The target was lysozyme.

Target sequence: MTKPTRQMTKRGTELLIAREGSRSKMYLDSAGLPTIGVGHLLTRSELSSGKLYINGIAVRWRDGLSNDQIVHLFDHDNDVAETAVDSLIKVELADHQFDALASFTFNVGVDALRRSSLRRLLNAGDYAVVPDQLRRWIYAAGQPVLRNRREEEVRQWMTPYAA

Starting minibinder sequence: MSAEALRALYEARRKLERMGIKVRIERAFLVLKNQLGLLFVYDSEGELTWVESEAEARAFIEERSR

Predicted complex (target, then binder):
């Protein structure tokens, strides 16, 4: 496990940011969850303290995040998703496939990918099942709000990037 | 509160209610509870503040309502 973690392409990263949006101040996402920056779900600890730790520095997020703080927070959160895909998926992925799964994992979390049938079946070599497996993950906070997001990720999975 | 601010507040309430969030208006604020039971106060400037209780929501609103 000493090899460098695979990273999303620039194109895949731009798609992920577009799907998440970016806000300097707290807002509620489509599931009503408290969110800031690029899709960063605030924990109860972060809510009550008013602080985020970005690169080891405490940031008072109630004042709004700067663009640099948003970028660093996103880089950290995205590293978690990229690491999860790189470590949990044991078969080869094209860039568009890796980026789609990183986007999925960013949205639903590492534990969801780890326990998913998607992971098991893909690791058994069944690439064709992935679109339908992604489509199963439509709930956030008990609300079926993620269908459009999953279809975007399915398109990304199925569509090689142009050379 | 201006007519523009009141319209913005009502538009925000409609958006939140379509998401299934319980929302009420108190003075120039929305008080809302999300699906996880977290309580927030939304002002006419569009700023969202987390609060721990209804009592805290009332105190927040009173302090800013003058």

All structures and binding outcomes here are predictions from a modeled interface, not measurements.

## Variant 1: N34Y

Asn34, on the binder's second strand, made a hydrogen bond to the backbone of target Gly32. Swapping it for tyrosine was predicted to destabilize the complex severely, so the starting design remained the parent sequence, the base for the next swap. The variant could not be placed reliably on the target. Tyrosine was probably too long to reproduce a close backbone hydrogen bond.

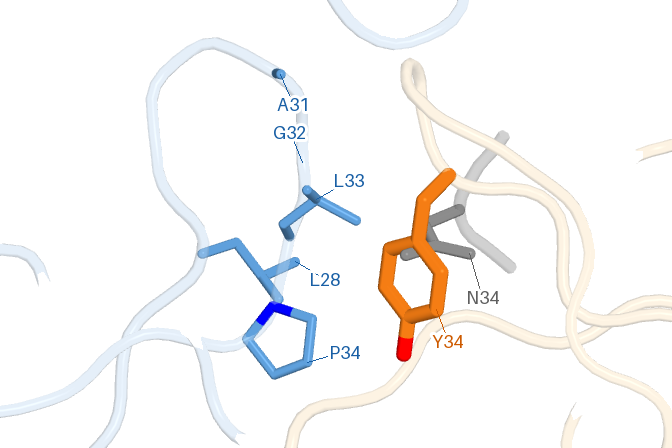
The N34Y swap near target Leu28 and Ala31 to Pro34, with the old side chain in gray, the new one in orange and target residues in blue. In every panel, a dashed line is a polar contact in that particular model; the text follows the consensus of the predictions, so the two can differ.

## Variant 2: F40M and W50Q

Two aromatic binder residues changed together: Phe40 on the third strand, which lay against target Met26, Leu28 and Pro34, and Trp50 on the fourth, which rested on target Leu47 and Ser48. The prediction was a far less stable complex, and both swaps were dropped. No dependable binding arrangement emerged. Loss of ring packing was a plausible cause, though the effects of the two swaps could not be separated.

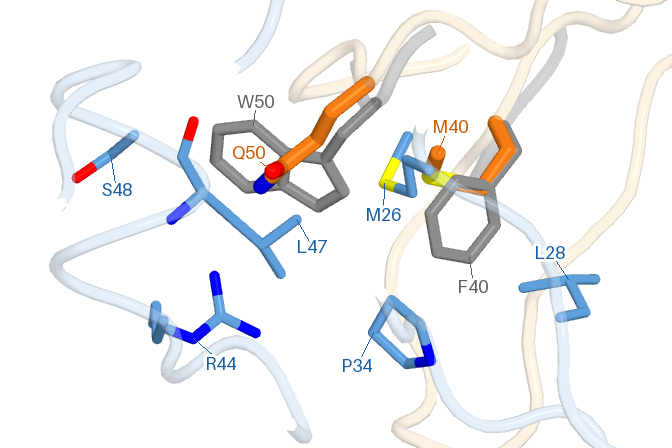
W50Q and F40M laid onto the earlier design's pose, with target Met26, Leu28, Pro34, Arg44, Leu47 and Ser48.

## Variant 3: W50F

Here binder Trp50, the neighbor of target Leu47 and Ser48, alone became phenylalanine. This was predicted to stabilize the complex greatly, and the variant became the parent sequence.

Phe50 still packed against target Leu47, though no longer against Ser48. Elsewhere, binder Leu38 gained contact with target Arg44, while binder Glu52 formed a salt bridge with that arginine and a hydrogen bond to target Ser48. The smaller ring may have preserved the hydrophobic contact while letting nearby residues settle against the target helix.

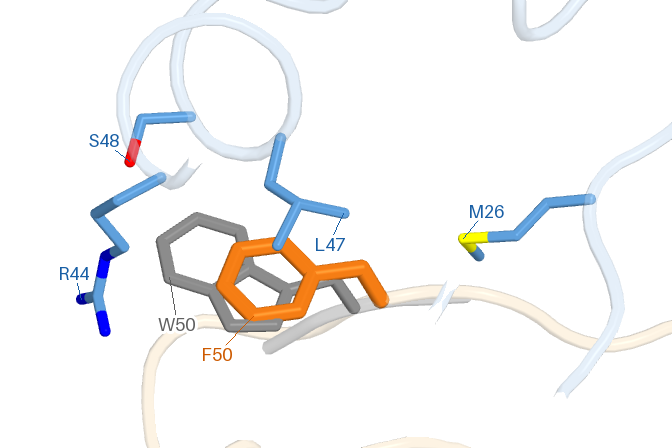
W50F beside target Met26, Arg44, Leu47 and Ser48.

## Variant 4: Y10R and Y42L

Neither Tyr10, on the binder's first helix, nor Tyr42, on its third strand, had a lasting contact with the target. Replacing them with arginine and leucine, respectively, was predicted to stabilize the complex, and both swaps joined W50F in the parent sequence. The new residues did not engage the target either, so contacts did not explain the gain. An effect on the binder's fold or charge was possible, but neither swap could be credited alone.

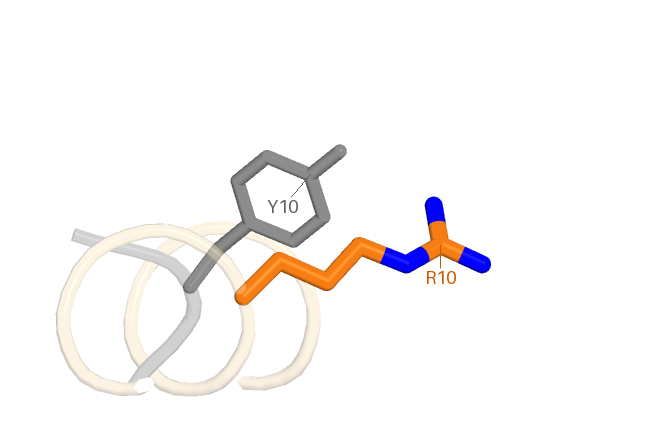
Y10R on the binder, with no target residue close enough to be drawn.

## Variant 5: V51F

Binder Val51 sat in a loop and made no consistent target contact. With phenylalanine there, the modeled complex was strongly destabilized, and valine was retained. Phe51 also stayed out of the interface, leaving no direct explanation. A bulky ring between binder Phe50 and Glu52 might have disturbed the segment that presented them to the target.

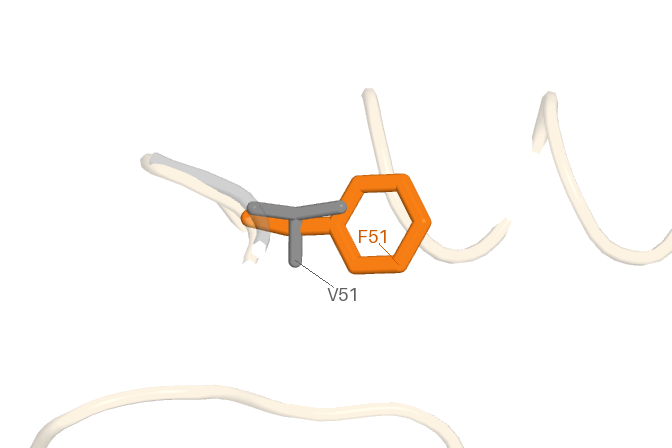
V51F on the binder, with no target residue near enough to appear.

## Variant 6: Q35S

In the parent sequence, binder loop residue Gln35 hydrogen bonded to target Gln143 and packed against it. Shortening it to serine left predicted stability essentially unchanged, and the swap was not adopted. Ser35 only grazed target Ala31 and Ala141. Because the Gln143 contact disappeared at no clear cost, it probably contributed little, as is common for polar contacts that compete with water.

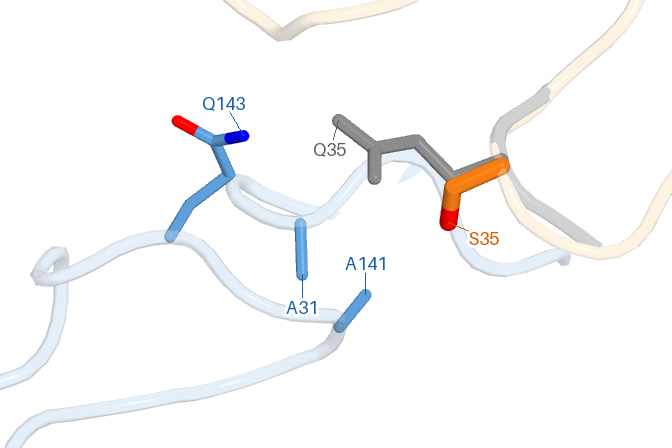
Q35S with target Ala31, Ala141 and Gln143.

## Variant 7: L32W and Q35N

Leu32, on the binder's second strand, only brushed target Leu28. It became tryptophan, while binder Gln35, the partner of target Gln143, became asparagine. Together the swaps were predicted to destabilize the complex sharply, and neither was kept. The binder's position was too uncertain to assign new contacts. Since position 35 had tolerated serine, crowding by the large tryptophan was the likelier cause, although L32W was not tested alone.

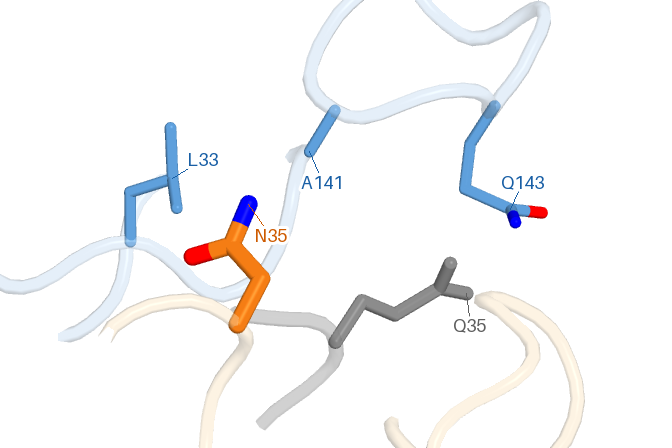
Q35N with target Leu33, Ala141 and Gln143.

## Variant 8: E47W

Glu47, on the binder's fourth strand, formed a salt bridge with target Lys25. Tryptophan in its place was predicted neither to stabilize nor to destabilize the complex appreciably, so the parent sequence kept glutamate. Trp47 lay against target Lys25 and Asp63. Packing by the broad ring may have roughly repaid the loss of the charge pair.

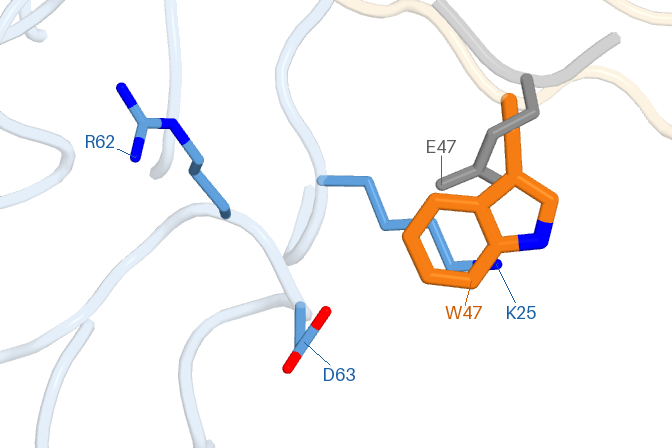
E47W near target Lys25, Arg62 and Asp63.

## Variant 9: L48P

Binder Leu48, also on the fourth strand, packed against target Met26, Tyr27 and Leu28. A proline here destabilized the predicted complex and was set aside.

Pro48 touched the same target residues, but contacts shifted elsewhere. Binder Leu32 settled onto target Leu28, binder Leu38 reached target Leu47, and binder Gln35 traded packing on target Gln143 for Ala141. Proline lacks a backbone amide hydrogen and fits poorly in most strands, so distortion may have outweighed the added contacts.

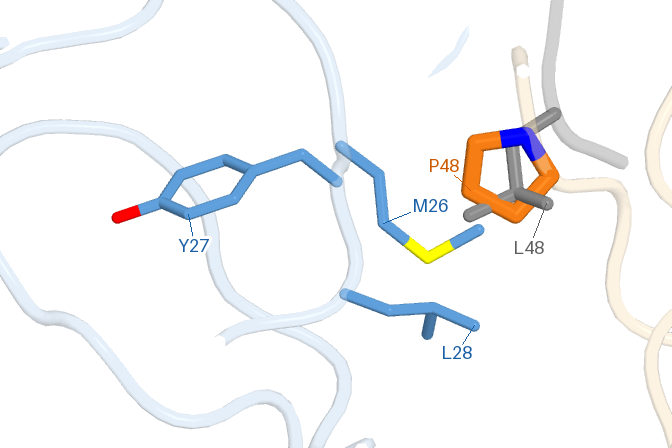
L48P against target Met26, Tyr27 and Leu28.

## Variant 10: L38I

From the binder's third strand, Leu38 touched target Pro34 and Arg44. The swap to its isomer, isoleucine, was predicted to destabilize the complex, and leucine stayed. Ile38 contacted target Leu47 instead, and binder Phe50 lost a contact it had by then made with target Arg44. Branching closer to the backbone probably changed the side chain's reach, suggesting that shape mattered here as well as hydrophobicity.

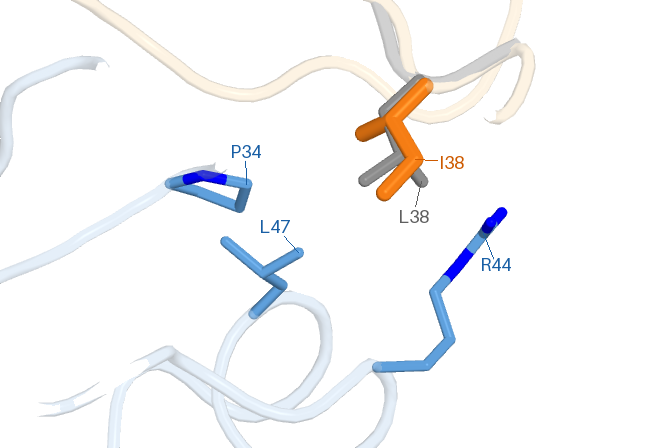
L38I among target Pro34, Arg44 and Leu47.

## Variant 11: Q35I

This swap put hydrophobic isoleucine in place of binder Gln35, which hydrogen bonded to and leaned on target Gln143. The computed stability of the complex was about the same, and the parent sequence stood. Ile35 packed against target Ala141 instead. Taken with the serine result, this suggested that the loop position could accept quite different chemistries without gaining much from either.

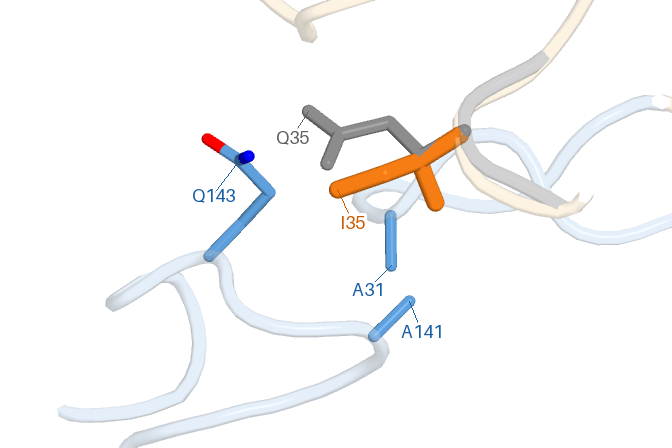
Q35I beside target Ala31, Ala141 and Gln143.

## Variant 12: M19L and E52P

Met19, on the binder's first helix, rested on target Ser30, while binder loop residue Glu52 paired with target Arg44 and hydrogen bonded to Ser48. Changing them to leucine and proline, respectively, was predicted to destabilize the complex, and the pair was not carried forward.

Leu19 only skimmed target Asp29 and Ser30, and Pro52 had no lasting target contact. Binder Gln35 also lost its packing on target Gln143, as did binder Leu38 and Phe50 on target Arg44. Leucine's shorter reach, the missing carboxylate or a constrained loop could each have contributed.

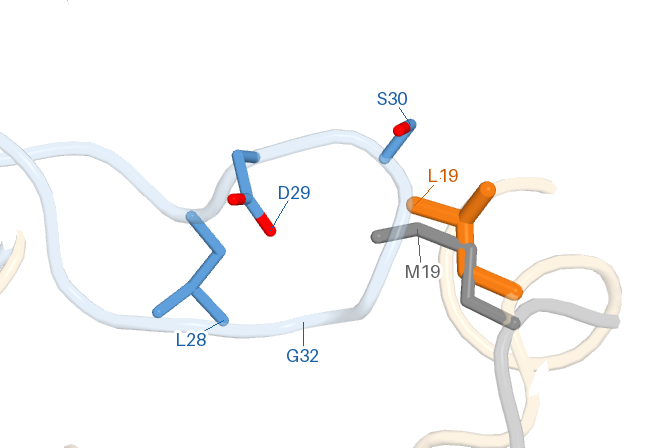
M19L near target Leu28, Asp29, Ser30 and Gly32.

## Variant 13: M19N and L32W

Binder Met19, which lay against target Ser30, became asparagine, and binder Leu32, in slight contact with target Leu28, became tryptophan. A large destabilization was predicted, leaving the parent sequence as it was. Modeling gave no trustworthy placement of the binder. Both variants containing L32W had now behaved this way, which cast suspicion on its bulk, but a penalty from the shorter, polar Asn19 could not be excluded.

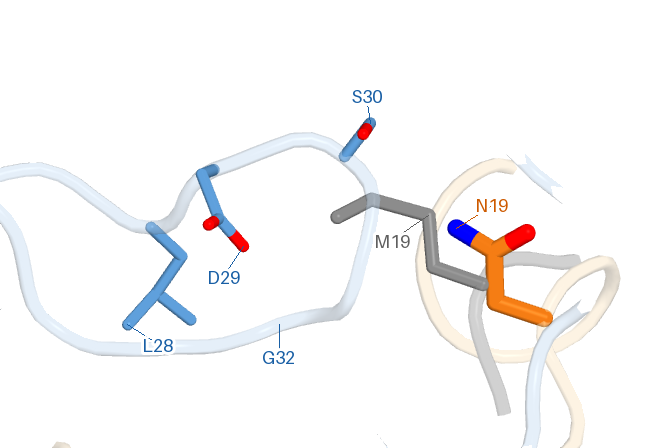
M19N laid onto the earlier design's pose, with target Leu28, Asp29, Ser30 and Gly32.

## Variant 14: F40I

Binder Phe40 covered the hydrophobic patch formed by target Met26, Leu28 and Pro34. Isoleucine at this position, with no other change, was predicted to destabilize the complex severely and was rejected. The binder no longer had a well-defined position on the target. The patch probably needed the broad, flat face of a ring, a reading that also fitted the earlier variant containing F40M.

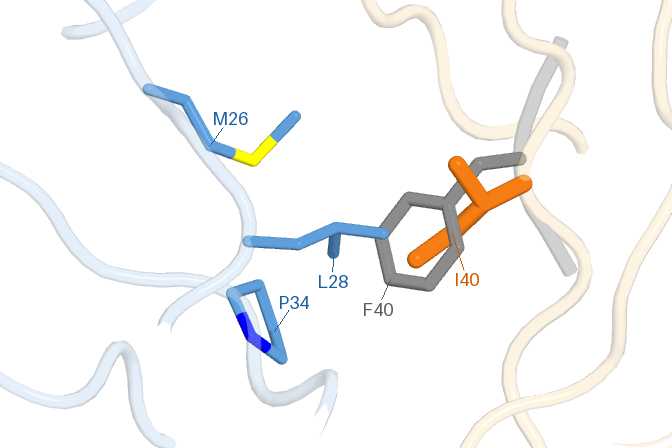
F40I at target Met26, Leu28 and Pro34.

## Variant 15: T49R

Thr49, on the binder's fourth strand, made only glancing contact with target Met26. Swapping in arginine made little difference to predicted stability, and threonine remained. Arg49 came close to target Arg62, another positive charge. Flexible side chains and surrounding water may have softened the repulsion.

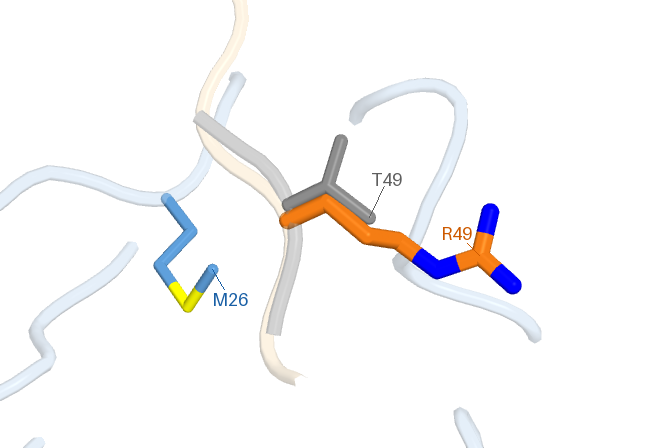
T49R next to target Met26.

## Variant 16: A8R

Ala8, on the binder's first helix, had no sustained contact with the target. Arginine there was predicted to stabilize the complex, and the swap was kept. Arg8 made no steady target contact either, while target Arg44 lost its packing with binder Phe50 and its salt bridge with binder Glu52. The contacts therefore did not account for the gain. As with the variant containing Y10R, an indirect effect of positive charge on this helix was possible but unproven.

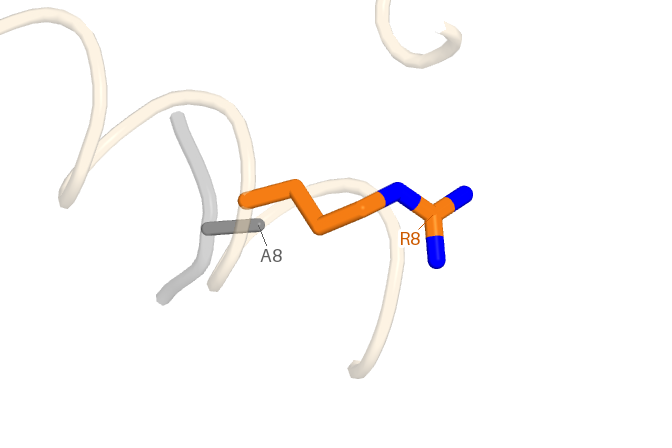
A8R on the binder, with no target residue within drawing range.

## The final design

The best design overall carried A8R, Y10R, Y42L and W50F. It was predicted to form a far more stable complex than the starting design, and its interface was modeled with confidence.

Final minibinder sequence: MSAEALRRLREARRKLERMGIKVRIERAFLVLKNQLGLLFVLDSEGELTFVESEAEARAFIEERSR

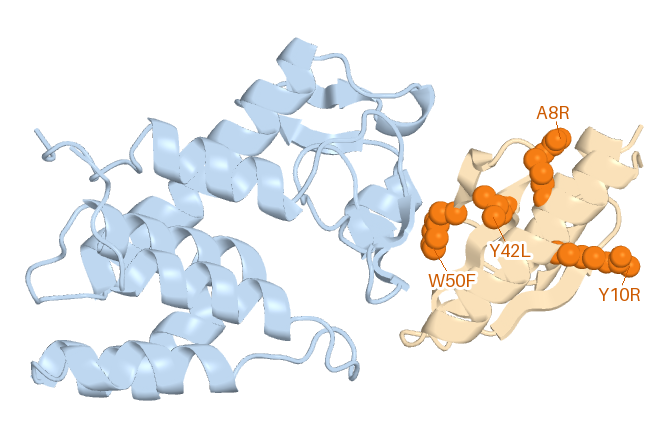
The whole final complex, with the target in pale blue, the binder in pale orange and the side chains that differ from the start as orange spheres.

## What this target wants from a binder

The predictions favored a hydrophobic strand face laid over target Met26, Tyr27, Leu28 and Pro34. On the binder, that meant an aromatic ring at Phe40 and leucines at positions 38 and 48, with Leu38 also reaching target Arg44. Against target Leu47, phenylalanine was much preferred to tryptophan at binder position 50.

Around that core, the models favored the short, polar binder Asn34 for its hydrogen bond to the backbone of target Gly32. Binder Met19 on target Ser30 and binder Glu52 on target Ser48 looked worth keeping, although they were changed only in paired swaps. Binder Leu36 packed against target Leu33 but was never varied. Binder positions 35, 47 and 49 tolerated the single swaps tried. Away from the interface, the predictions favored binder Arg8, and Arg10 together with Leu42, for reasons the contacts did not reveal.

The binder swaps to avoid, on these predictions, were isoleucine at 38 or 40, proline at 48, tyrosine at 34, phenylalanine at 51 and, less certainly, tryptophan at 32.